# Changing side chains on a minibinder for a bacterial DUF3850 protein

The site on this bacterial DUF3850 domain-containing protein posed a mixed chemical problem. Its strands carried aromatic and aliphatic side chains, with charged groups close by. A binder had to cover nonpolar surface without stranding a charge or a hydrogen-bonding group away from water.

All structures and binding effects described here came from computation, and none was measured.

Target sequence: MNHELKTWPPYYQAIIDGKKRFEIRKNDRCFSIGDVLRLREYDPAKELDPITEKYTGRYCYVRVDYVLSDFLALEEDYVAMSITLIN

Starting minibinder, 90 residues: DDPPPPALEQRLIPQALMAAIRLIVEQGDRLSDRQIEALGDLFESIVENSDAAGLRETQAFLRESVARNPNLSPKQRATLERFDEILAAN

Predicted structure:
């Protein structure tokens, strides 16, 4: 299954550099091993563009290799996902 | 759709690391070698992107978990030793 997610610019850069090989997200989409995430760079500090909004135009695809859940101390469910860049 | 704000992600990181430790302690013998490797890689990547305060909290939790569970299998012990080494290096 494919999901599209906003990604903050420093996190986006760390992912494409291979320095950040995980994502922590609210568990609201039934993330599963084998899913593909389209990570779109989204910059809240960017001047709003009528067409691109606050997206910078950069994006990448990653595959979910593992899903860790059951964080104890939160009202909302979050998951941590191991990710690998897809070229 | 929105990623967690950076401050929230830093608070979530110790929770994710502790969840990984609990998974090994409670169910580590049910995980395949591939799952253990993937979890270890996830653990390492999270630690490499974490602040020091959250890591020290996690390290204390890991060591207490090992102390409370003297009958861990060799597979569980090896995995938790890898986690402790990862935490200690950062």
């Amino acid at each position: 299954m494919n999901h599209e997610l906003k990604t903050w610019p420093p996190y986006y850069q760390a992912i494409i550099d291979g320095k950040k090989r995980f994502e922590i997200r609210k568990n609201d989409r039934c993330f599963s091993i084998g899913d593909v995430l389209r990570l779109r760079e989204y910059d809240p500090a960017k001047e709003l563009d009528p067409i691109t909004e606050k997206y910078t135009g950069r994006y990448c695809y990653v595959r979910v290799d593992y899903v860790l859940s059951d964080f104890l101390a939160l009202e909302e469910d979050y998951v941590a996902m191991s990710i690998t860049l897809i070229n | 759709d929105d990623p967690p704000p950076p401050a929230l992600e830093q608070r979530l990181i110790p929770q994710a690391l502790m969840a990984a430790i609990r998974l090994i302690v409670e169910q580590g013998d049910r995980l395949s070698d591939r799952q253990i490797e993937a979890l270890g890689d996830l653990f390492e990547s999270i630690v490499e992107n974490s602040d020091a305060a959250g890591l020290r909290e996690t390290q204390a939790f890991l060591r207490e978990s090992v102390a409370r569970n003297p009958n861990l299998s060799p597979k569980q012990r090896a995995t938790l030793e890898r986690f402790d080494e990862i935490l200690a290096a950062n």

The binder met the target through its N-terminal loop and first two helices. Each step made two replacements in the parent, the best design up to that point. Residues belong to the binder unless marked as the target's.

## Step 1: L12P and A19S

In helix 1, L12 lay against target I24, L74 and Y78, and A19 against target L68 and F71. With both replaced, predicted affinity fell sharply.

P12 reached only target I24 and F71, and S19 only F71. Proline lacks the amide hydrogen that a helix needs, so distortion was plausible, though the polar serine may have contributed.

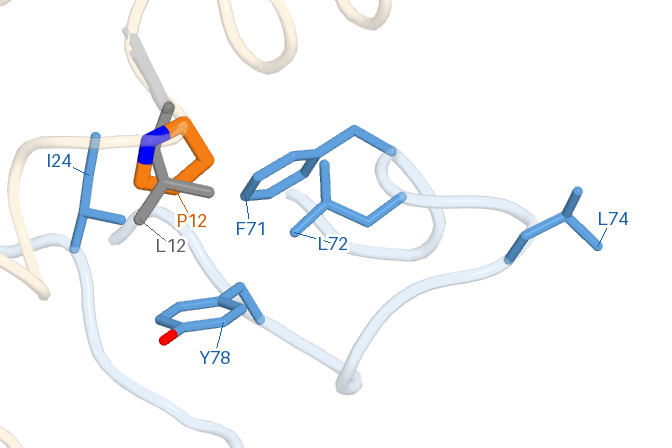
L12P near target I24, F71, L74 and Y78, with the old side chain gray, the new one orange and target residues blue. Each close-up shows one of several predicted models, with close polar atoms joined by dashes; some don't hold up in repeat predictions, and the text doesn't count them.

## Step 2: I13L and R22Q

Also in helix 1, I13 grazed target I24, while R22 hydrogen-bonded to the backbone of target D70 and touched target L72. The variant ranked level with the parent and was not kept.

L13 met target F22, and Q22 lost the hydrogen bond but stayed against L72. Gains and losses may have cancelled.

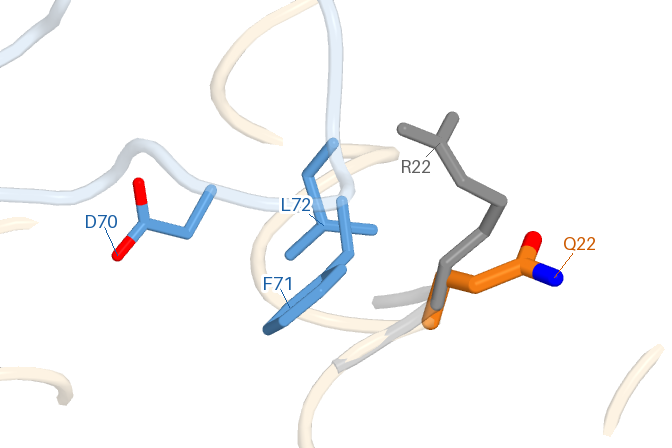
R22Q beside target D70, F71 and L72.

## Step 3: L42V and N49M

In helix 2, L42 rested on target L68, A80 and S82. N49 touched target F22 and hydrogen-bonded to the backbone of target K19. The pair ranked worse.

V42 retained only S82, probably being too short to span the strands. M49 touched target K20 and F22 but made no hydrogen bond. Either loss could have mattered.

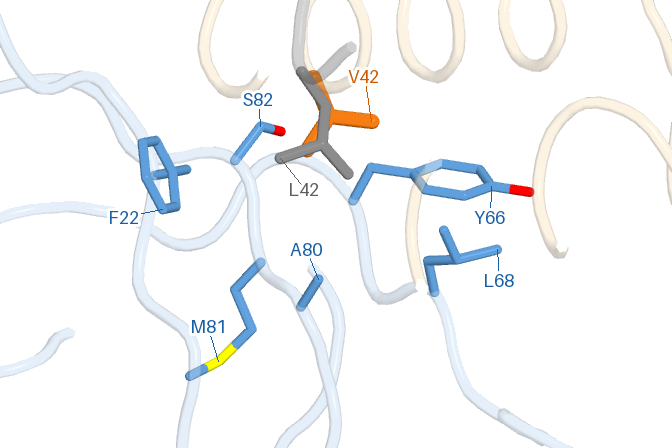
L42V facing target L68, A80 and S82.

## Step 4: L12V and L31N

L12 covered target I24, L74 and Y78, whereas the loop residue L31 had no lasting contact. Predicted affinity was essentially unchanged, and the parent stayed.

V12 kept all three partners and added target F71, while N31 remained off the interface. A smaller aliphatic side chain seemed sufficient at position 12, suggesting that lost bulk there did not explain step 1.

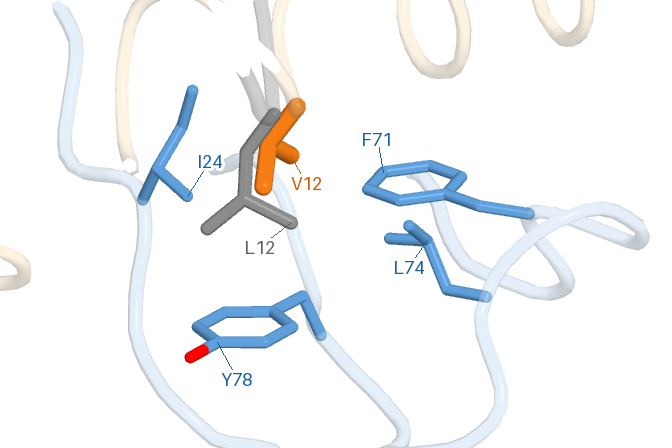
L12V among target I24, F71, L74 and Y78.

## Step 5: I13A and I46L

I13 sat at the fringe of target I24, and I46 in helix 2 leaned on target F22. The design ranked neither higher nor lower, so it was set aside.

A13 still skimmed I24, and L46 still met F22. Position 13 apparently needed little bulk, while the aromatic ring accepted either isomer at position 46.

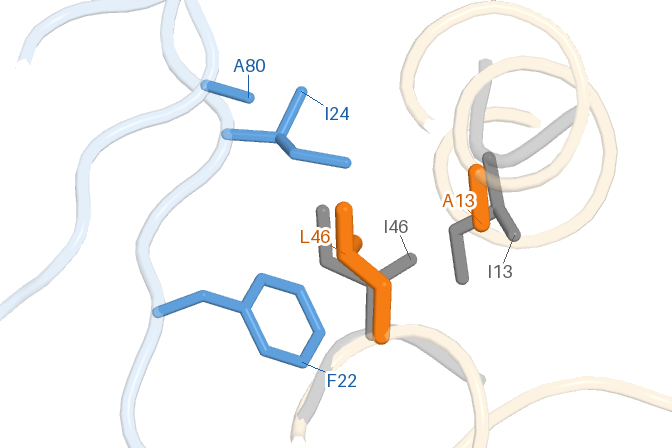
I46L and I13A near target F22, I24 and A80.

## Step 6: L23R and E48L

L23 in helix 1 brushed target Y66 and L68, and E48 in helix 2 formed a salt bridge with target R21. These replacements left predicted affinity about where it was and were dropped.

R23 stayed peripheral, and L48 had no persistent partner. The bridge seemed dispensable, as exposed ion pairs often are when water competes for both charges.

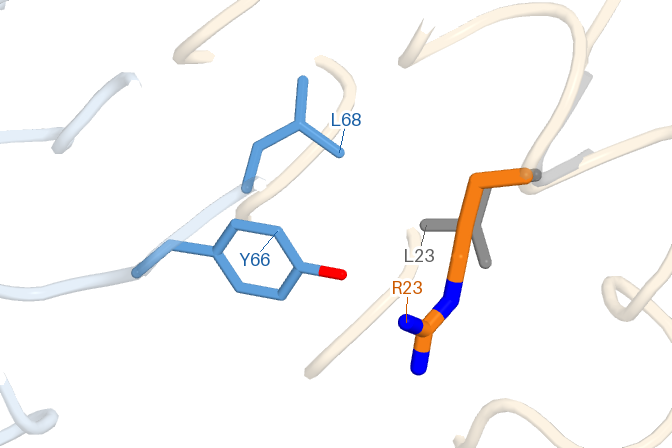
L23R beside target Y66 and L68.

## Step 7: D1S and R22N

The terminal D1 touched target K6, hydrogen-bonded with K6 and target R25, and formed a salt bridge with target R29. R22 contacted target L72 and the backbone of target D70. Predicted affinity increased, and this design became the parent.

S1 kept only its backbone hydrogen bond to R25, and N22 hydrogen-bonded to D70. Nearby, R11 gained a salt bridge with target E75, L12 reached E75 too, and Q15 moved from target F71 to A73. The short amide may have seated helix 1 against this loop better than arginine or glutamine had, but its effect was not separated from that of D1S.

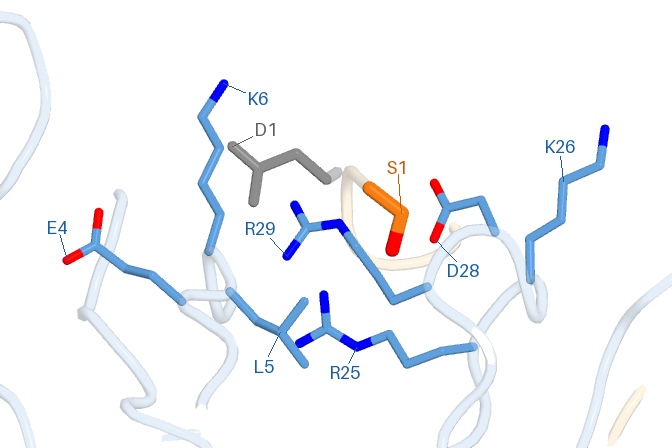
D1S near target K6, R25, D28 and R29.

## Step 8: E9D and Q15W

In helix 1 of the new parent, E9 touched target Y11 and formed a salt bridge with target K20. Q15 lay along target A73, L74 and E75, hydrogen-bonding to both the backbone and side chain of E75. The variant ranked lower.

D9 hydrogen-bonded to Y11 but lost K20. W15 touched target F71, A73 and L74, yet its bonds to E75 were gone, as was R11's salt bridge. Added nonpolar contact probably failed to repay the polar losses at one or both positions.

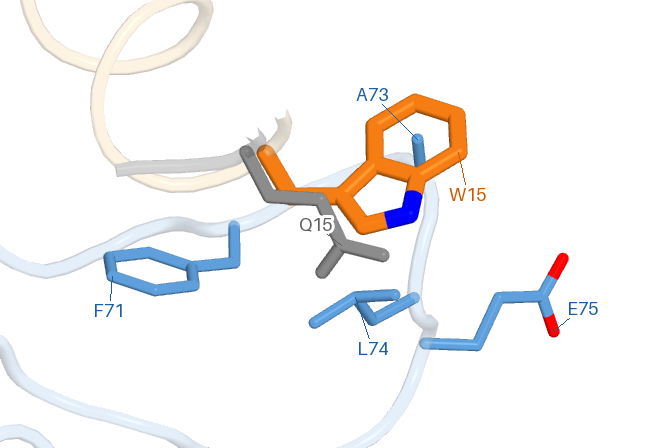
Q15W beside target F71, A73, L74 and E75.

## Step 9: A16P and L31F

A16, midway along helix 1, lightly contacted target I24, L68, L74 and A80. L31 only grazed target Y66. A large decrease in predicted affinity followed.

P16 touched target F71, F31 found no stable partner, and L12 lost target I24 and E75. Since position 31 had tolerated asparagine, a proline disturbing the helix was the likelier cause.

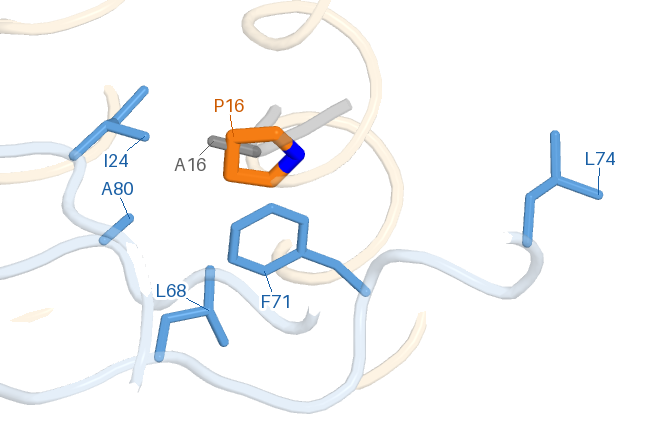
A16P facing target I24, L68, F71, L74 and A80.

## Step 10: P3I and D41Q

P3, in the N-terminal loop, rested against target K6 and W8. D41 in helix 2 was only marginally in contact with target R21. The ranking hardly moved, and the parent was retained.

I3 added target Y42, while Q41 remained marginal. S1 lost its hydrogen bond to target R25, which may have offset the extra contact.

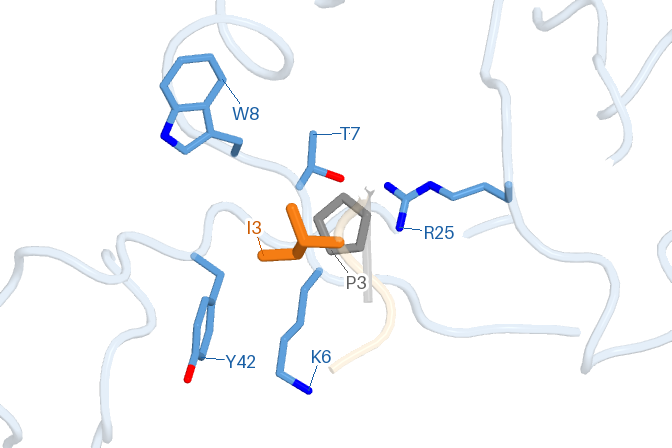
P3I near target K6, W8 and Y42.

## Step 11: P3F and L23M

The parent's P3 met target K6 and W8, and its L23 skirted target Y66 and L68. This variant tied with the parent and was not adopted.

F3 extended to target T7, Y42 and P44, and M23 settled on L68. However, P4 lost its backbone hydrogen bond to W8, so the larger footprint may have come at a price.

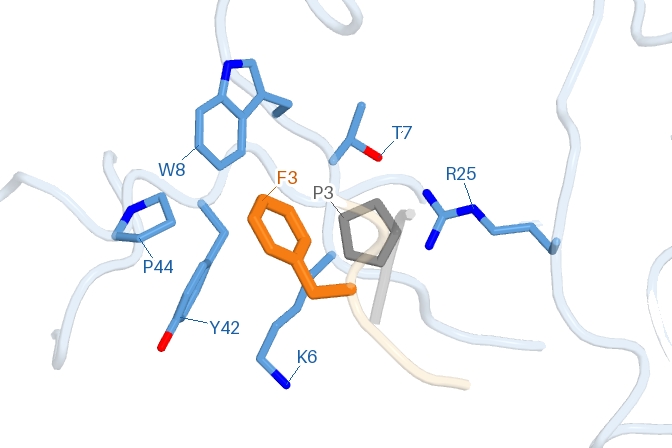
P3F beside target K6, T7, W8, Y42 and P44.

## Step 12: P3L and M18F

P3 again began against target K6 and W8, while M18 in helix 1 just reached target A73. No clear change in predicted affinity resulted, and the parent stood.

L3 touched the same residues as F3 had, and F18 stayed at the margin. Isoleucine, phenylalanine and leucine had all broadened contact at position 3 without benefit, perhaps because a flexible terminus gains little from surface packing.

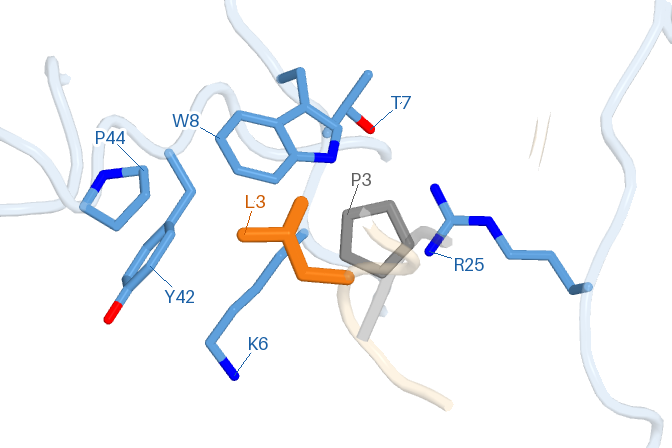
P3L alongside target K6, T7, W8, Y42 and P44.

## Step 13: S1A and A19L

S1 made a backbone hydrogen bond to target R25, and A19 nestled against target L68, D70 and L74. The design ranked far lower.

A1 preserved the bond. L19 added target S69 and A73, but Q15 lost its packing against target A73, L74 and E75. The larger side chain probably wedged helix 1 away from that loop, although A19L was not tested alone.

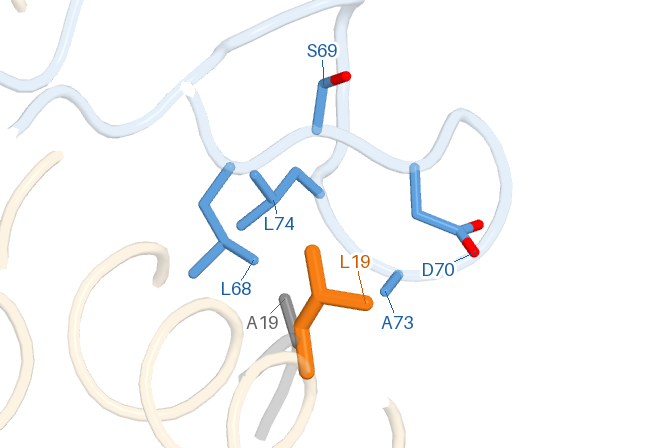
A19L among target L68, S69, D70, A73 and L74.

## Step 14: P3F and L42Q

P3 touched target K6 and W8, and L42 lay across target L68 and S82. Predicted affinity decreased steeply.

F3 kept proline's partners. Q42 hydrogen-bonded to the backbone of target A80 and still touched S82, but lost L68. P3F had been tolerated in step 11, which pointed to L42Q. One hydrogen bond probably could not pay for burying an amide and giving up nonpolar contact. Valine had also lost L68.

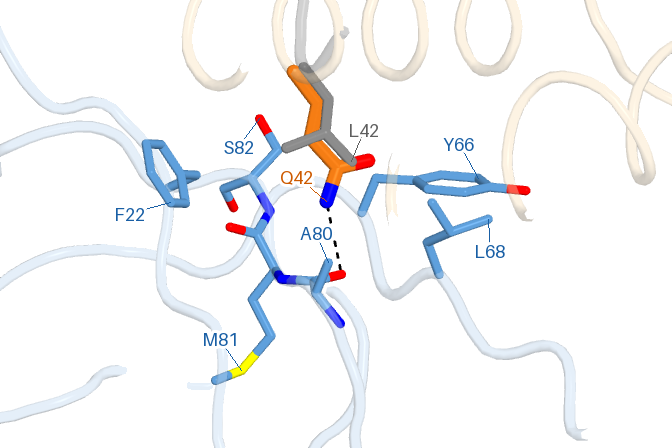
L42Q facing target L68, A80 and S82.

## Step 15: I46T and N49T

I46 and N49 both contacted target F22, and N49 also hydrogen-bonded to the backbone of target K19. Together the replacements ranked much worse.

T46 nearly lost F22, while T49 kept the ring but not the hydrogen bond. Farther away, Q15 lost its bonds to target E75. Leucine had served at position 46, so threonine was plausibly too small and polar. The lost K19 bond, also missing in step 3, was another candidate.

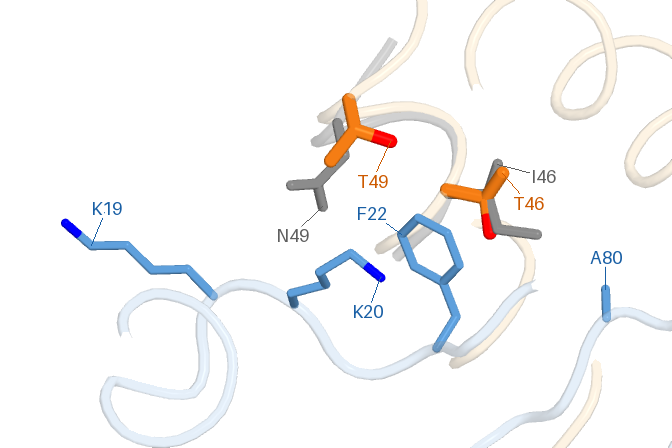
N49T and I46T near target K19, K20 and F22.

## Step 16: Q35E and S45A

In helix 2, Q35 made glancing contact with target Y66. S45 touched target R21 and hydrogen-bonded to its backbone. The variant ranked higher and replaced the parent.

E35 remained peripheral, and A45 kept the contact without the hydrogen bond. L39 gained target Y66, and L42 gained target A80. Alanine favors helices and is cheaper to bury than serine, so helix 2 may have settled more snugly, though Q35E could have shared the credit.

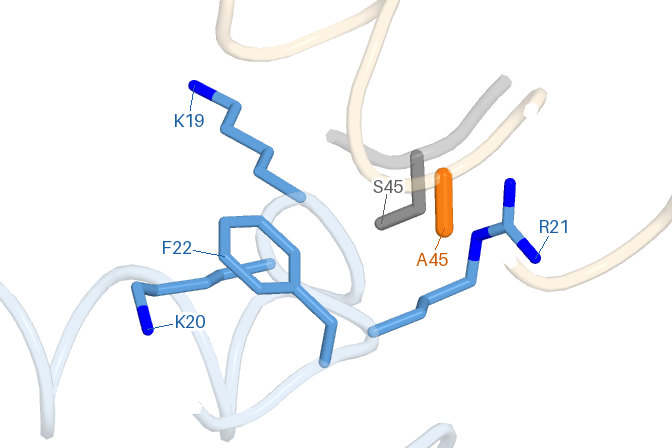
S45A beside target K20, R21 and F22.

## The final design

The best design carried D1S, R22N, Q35E and S45A. It ranked better than the start, and its interface was predicted with confidence.

Final sequence: SDPPPPALEQRLIPQALMAAINLIVEQGDRLSDREIEALGDLFEAIVENSDAAGLRETQAFLRESVARNPNLSPKQRATLERFDEILAAN

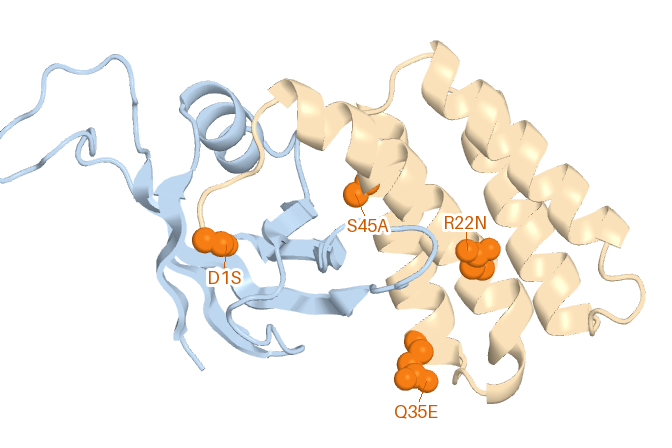
The final complex, with the target pale blue, the binder pale orange and side chains that differ from the start as orange spheres.

## What this target wants from a binder

The predictions favored aliphatic side chains over the target's strands: leucine at position 42 against target L68 and A80, isoleucine or leucine at 46 against target F22, and leucine or valine at 12 against target I24 and Y78. Alanine suited the close approaches at 16 and 19, and appeared at 45 in the best design.

Around that core, the favored designs placed polar side chains within reach of specific partners: Q15 with target E75, N22 with target D70, N49 with the backbone of target K19, and E9 with target K20. Positions 3, 13, 23 and 48 tolerated change without a predicted gain.

Because replacements came in pairs, these preferences remained inferences. The predictions argued against proline within helix 1, extra bulk at 19, shorter or polar side chains at 42 and 46, and giving up the hydrogen bonds at 15 and 49.